User: The target is a DUF2292 domain-containing protein from Pectinatus.

Target sequence: MVNGKNAAALSKINSSAMKIIKKLLREVFHGEITLIVQNSCLIQVERNEKIRLADIAKYDQYAAKAALIDYAPVCRKIQQEFSDLEYGNIVVIIKSGRVVQVERTEKHRFQGFTGMDGEGI

Starting minibinder: MLILEISKENAELLEEFLKEKGIRQIGSENGIKIYEVPEELLDETLDAIFRSFEEMDKKGKGDRNFKFRFPN

All structures and binding effects here are computed estimates, untested by experiment.

In the starting binder, our reference, L2 touches target S16, N65 meets target N48 and E49, K67 target Q44 and E46, and R69 target Q44. Classify the predicted effect of L2N+N65T+K67H+R69H on binding: increased, decreased, or unchanged.

Model: Decreased, sharply, in the prediction. No reliable bound arrangement emerges, so contacts cannot show which swap is responsible.

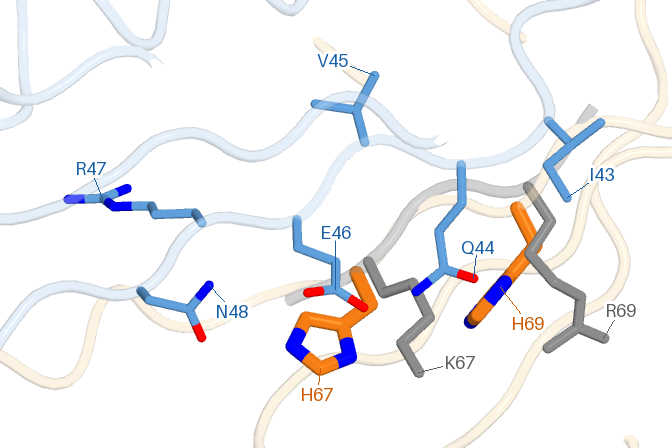
K67H and R69H beside target Q44 and E46, with old side chains gray, new ones orange and target residues blue. Dashes in these pictures mark polar contacts in a single prediction; the discussion ignores those that don't recur across predictions.

User: Binder N65 hydrogen-bonds to target E49's backbone, while F68 rests on target I20 and pairs backbones with V45. Quick check on N65V+F68I: gain, loss, or wash?

Model: A large predicted loss. Binder V65 loses the hydrogen bond, while I68 keeps its partners. The missing bond or the smaller side chain at 68 may be the cost.

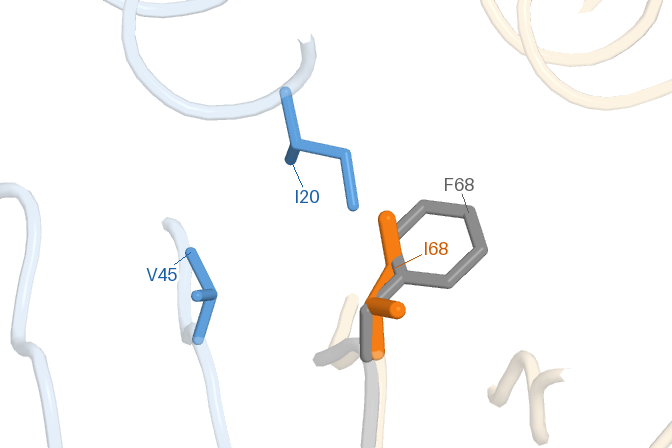
F68I beside target I20 and V45.

User: Binder L42 lies against target S16, K19 and I20, and F70 nestles among target S16, A17, I20 and L42 through V45. Is L42M+F70I stronger or weaker than the reference?

Model: Much weaker, as modeled. Binder M42 keeps its contacts, but I70 reaches only target L42 and I43. Isoleucine probably cannot bridge the target's helix and strand as the ring does, though neither swap is isolated.

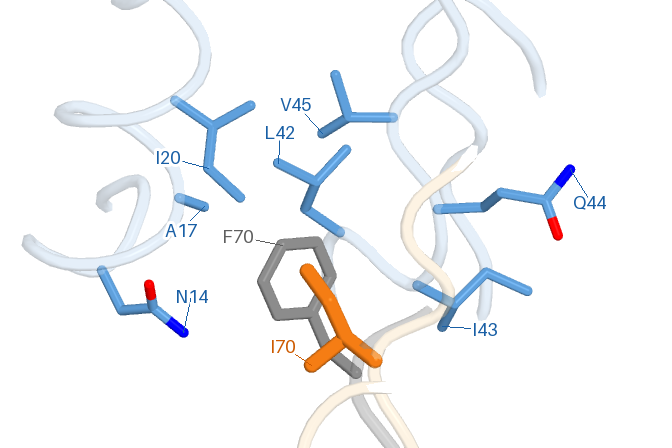
F70I among target A17, I20, L42 and I43.

User: Binder F50 leans on target K23 and E27, and R69 on target Q44. Does F50S+R69I bind more tightly than the reference?

Model: Yes, it is predicted to, and it becomes the reference. Binder S50 hydrogen-bonds to target E27, and I69 still touches target Q44. A small residue may suit that charged patch better than a ring, and isoleucine favors strands, so either could help.

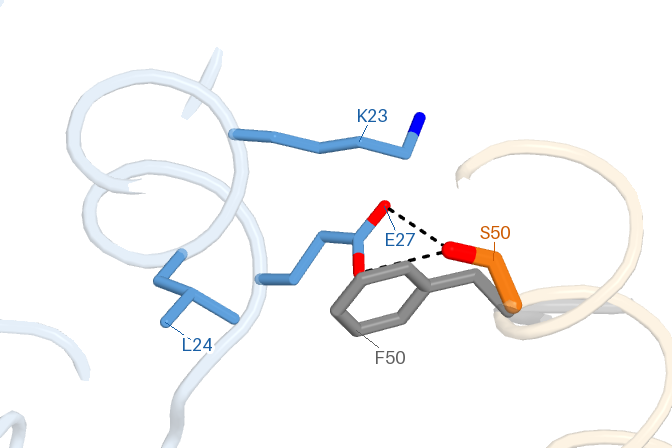
F50S beside target K23, L24 and E27.

User: Binder L2 grazes target S16, D47 salt-bridges target K23, F66 covers target I20, L24 and R47, and F68 meets target I20. How would you classify binding after L2I+D47Q+F66L+F68E?

Model: Greatly decreased, by prediction, with no dependable placement on the target. Putting a charge against hydrophobic target I20 while removing a salt bridge is a plausible cause.

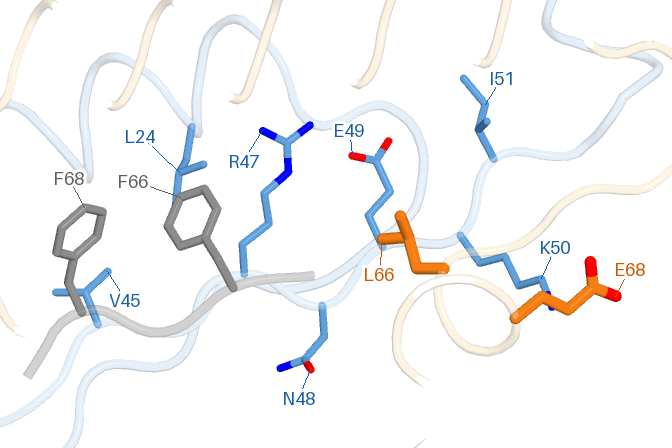
F66L and F68E overlaid on the earlier pose, near target L24, V45 and R47.

User: Binder L46 sits on target I20 and K23, and F66 on target I20, L24 and R47. L46N+F66L: gain, loss, or wash?

Model: A heavy loss is expected. Binder N46 retains only target K23, and L66 only target R47. Both give up the helix's hydrophobic face, which likely explains the drop.

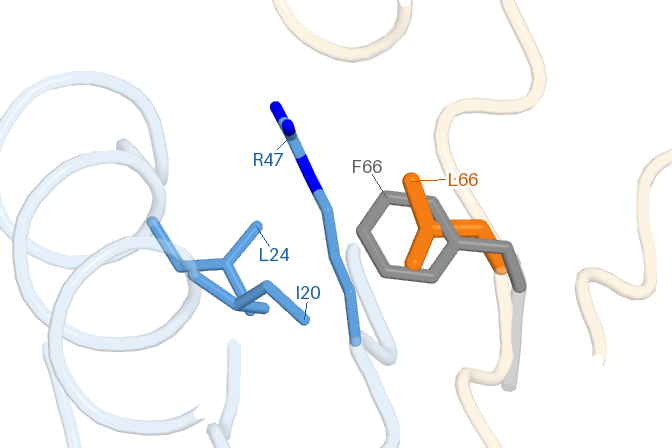
F66L beside target I20, L24 and R47.

User: Binder D43 salt-bridges target K19, F53 touches target R47, and F66 and F68 share target I20. Is D43N+F53M+F66R+F68L stronger or weaker than the reference?

Model: Far weaker in the model, which finds no convincing complex. Removing three aromatic rings and a charge pair may strip away too much support.

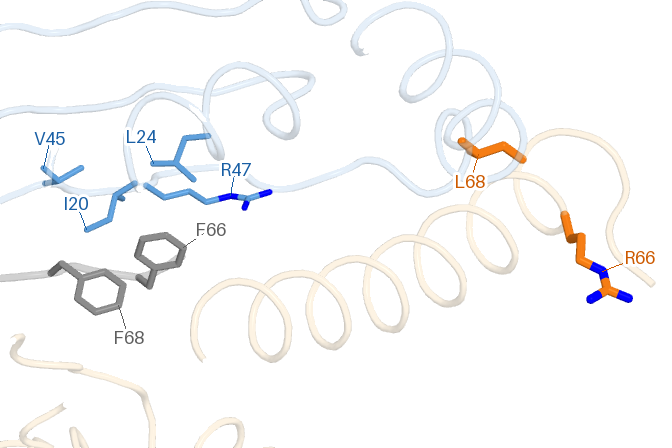
F66R and F68L overlaid on the earlier pose, near target I20, L24, V45 and R47.

User: Binder L2 only brushes target S16, as D63 does target E49 and K50. Does L2A+D63N bind more tightly?

Model: No, less tightly, by prediction. Neither new residue holds a steady contact. Elsewhere, binder E39 reaches target S16 while F70 loses target Q44 and V45, suggesting an indirect shift in fit.

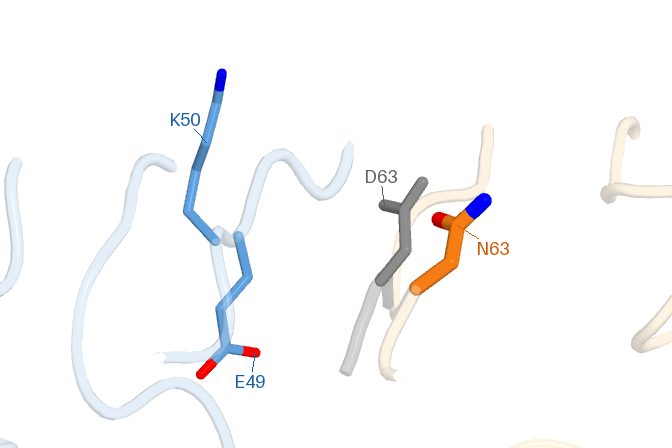
D63N beside target E49 and K50.

User: Binder L42 contacts target S16, K19 and I20, and F66 contacts target I20, L24 and R47. With L42N+F66R, is binding increased, decreased, or unchanged?

Model: Computed binding is greatly decreased, and the binder's position becomes uncertain. Both swaps bring polar groups to target I20, where shedding water is probably costly.

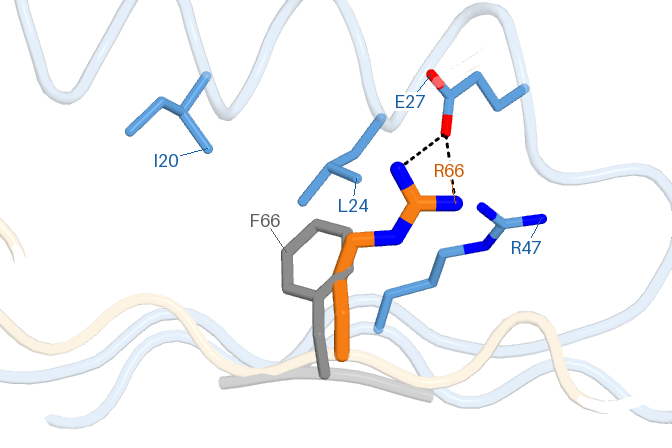
F66R near target I20, L24, E27 and R47.

User: Binder I69 touches target Q44, and F70 spans target S16, A17, I20 and I43 through V45. Quick check on I69T+F70L: gain, loss, or wash?

Model: A predicted wash, so the reference stays. Binder T69 adds a hydrogen bond to target Q44, and L70 touches target A17, L42 and I43. Leucine may be adequate because it still reaches the helix, or the new bond may offset lost packing.

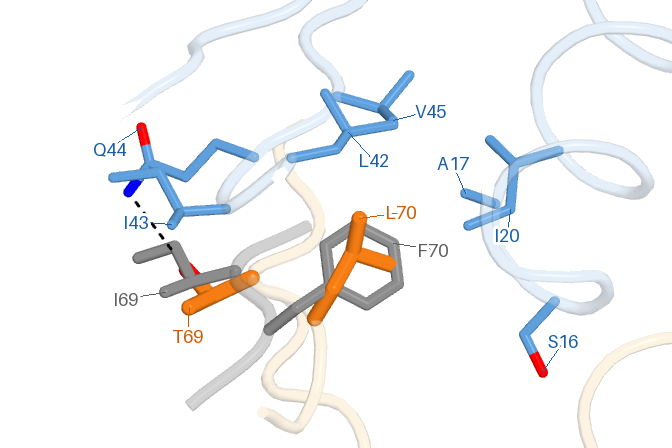
I69T and F70L near target A17, L42, I43 and Q44.

User: Binder G60 skims target L53, R64 hydrogen-bonds to target R47 and E49, F66 covers target I20, L24 and R47, and K67 meets target E46. Is G60L+R64I+F66R+K67Q stronger or weaker?

Model: Predicted to be much weaker, without a trustworthy docking arrangement. Arginine again seems ill suited to the hydrophobic patch beside positive target R47, though the loop swaps could also contribute.

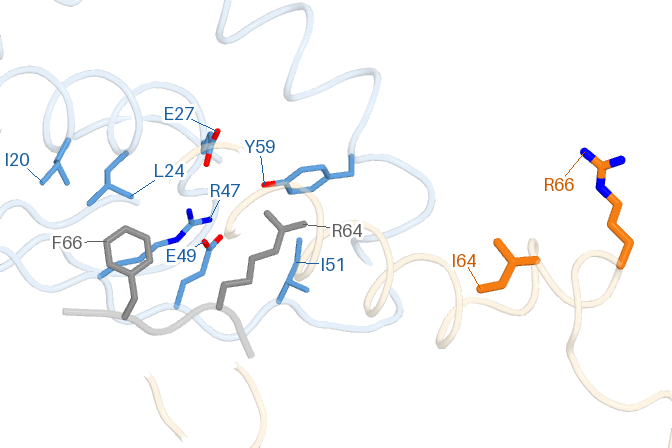
R64I and F66R overlaid on the earlier pose, near target L24, R47 and E49.

User: Binder L42 and F70 both press against target S16 and I20, and F70 also lines the target's strand. Does L42R+F70A bind more tightly than the reference?

Model: No, far less tightly in the prediction, with no clear binding mode. Alanine probably leaves a gap, while arginine may repel target K19.

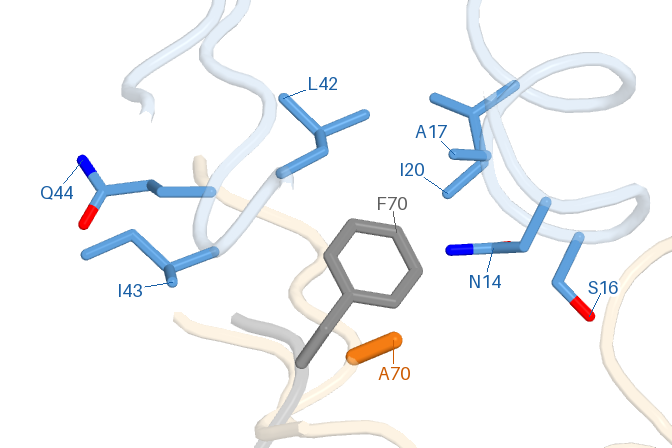
F70A overlaid on the earlier pose, near target A17, I20 and I43.

User: Binder L2 grazes target S16, and I69 rests on target Q44. Classify the effect of L2Y+I69A on binding.

Model: Steeply decreased, as modeled. Binder Y2 and A69 make only glancing contacts, L42 and D43 lose packing against target K19, and F66 loses target I20. Alanine may support the binder's strand poorly, but the local contacts hardly explain so large a drop.

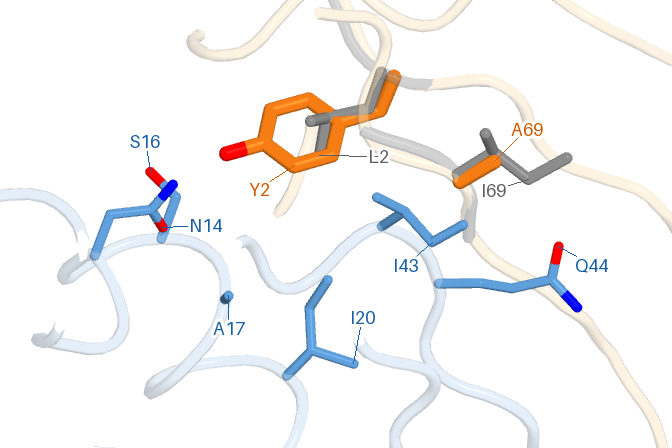
L2Y and I69A near target S16, I43 and Q44.

User: Binder S50 hydrogen-bonds to target E27, D57 touches target I56, N65 bonds to target E49's backbone, and F66 covers target I20, L24 and R47. S50A+D57L+N65H+F66M: gain, loss, or wash?

Model: A predicted gain, making this design the reference. Binder L57 settles against target I51, I56 and Y59, and E54 gains a hydrogen bond to that tyrosine. Binder H65 hydrogen-bonds to target E46, M66 keeps target L24 and the backbone bond to R47, and A50 only brushes target E27. Replacing a charge with leucine at a hydrophobic patch is an appealing explanation, but the swaps cannot be credited separately.

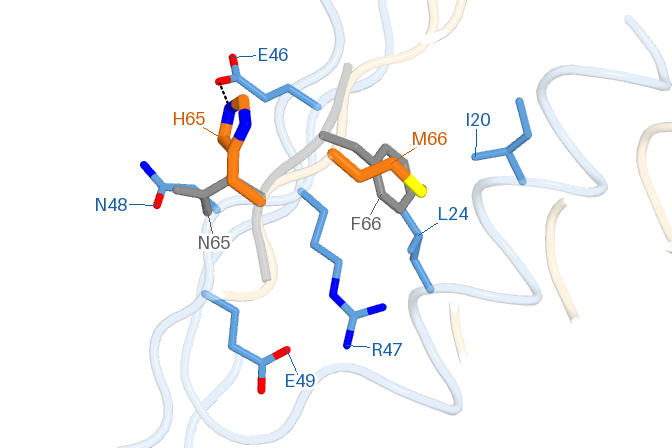
N65H and F66M near target L24, E46, R47 and N48.

User: Binder L2 skims target S16 and I20, D43 salt-bridges target K19, L46 meets target I20 and K23, and F53 meets target R47. Is L2R+D43N+L46I+F53L stronger or weaker than the reference?

Model: Much weaker, by prediction, and no credible complex forms. Losing the salt bridge while reshaping two hydrophobic side chains may spoil the fit of the binder's helix.

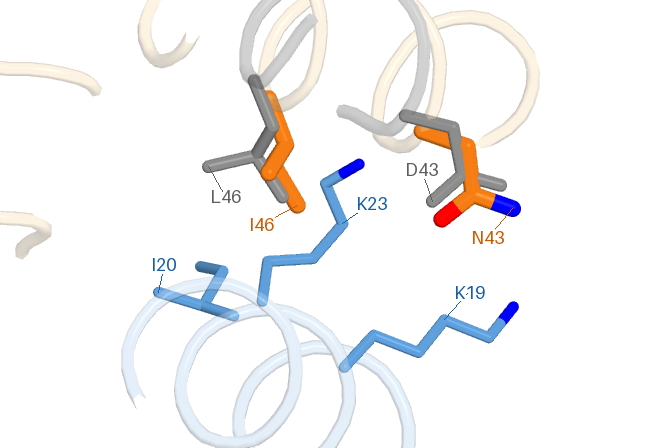
D43N and L46I beside target K19, I20 and K23.

User: Binder D43 pairs with target K19, L46 touches target I20 and K23, R64 runs along target R47, E49, I51 and Y59, and I69 grazes target I43 and Q44. Does D43N+L46T+R64S+I69L bind more tightly?

Model: No, it is expected to bind far less tightly, and its placement is unresolved. Serine probably cannot match arginine's reach, and the helix swaps likely sacrifice both charge pairing and hydrophobic cover.

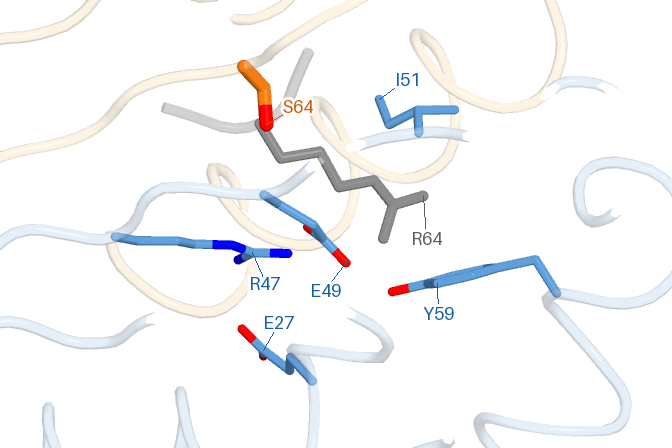
R64S near target R47, E49, I51 and Y59.

User: Which design comes out best overall?

Model: The best predicted binder carries F50A+D57L+N65H+F66M+R69I relative to the start, and its interface is modeled with confidence.

Final sequence: MLILEISKENAELLEEFLKEKGIRQIGSENGIKIYEVPEELLDETLDAIARSFEEMLKKGKGDRHMKFIFPN

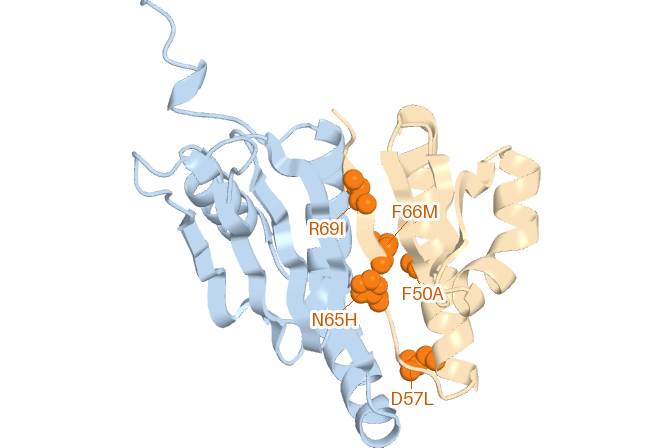
The final complex, with the target pale blue, the binder pale orange and side chains that differ from the start as orange spheres.

User: What does this target want from a binder?

Model: The predictions favor a binder that pairs with the target's strand while covering the neighboring helix. Binder positions 62, 64, 66, 68 and 70 make backbone bonds to target I51, E49, R47, V45 and I43, respectively.

Around target I20 and L24, they favor hydrophobic binder residues: leucine at 42 and 46, methionine or phenylalanine at 66, phenylalanine at 68, and phenylalanine or perhaps leucine at 70. Binder L57 covers a second patch at target I51, I56 and Y59.

At the polar edges, the favored design pairs binder D43 and D47 with target K19 and K23, binder H65 with target E46, and binder E54 and R64 with target Y59. It also has a small residue at 50 and a strand-friendly one at 69.

Because the swaps come in groups, each preference is an inference. Overall, the predictions argue against polar or charged side chains at binder 42, 46, 66 and 68, alanine at 69 or 70, isoleucine at 68 or 70, and neutralizing the aspartates that face the target's lysines.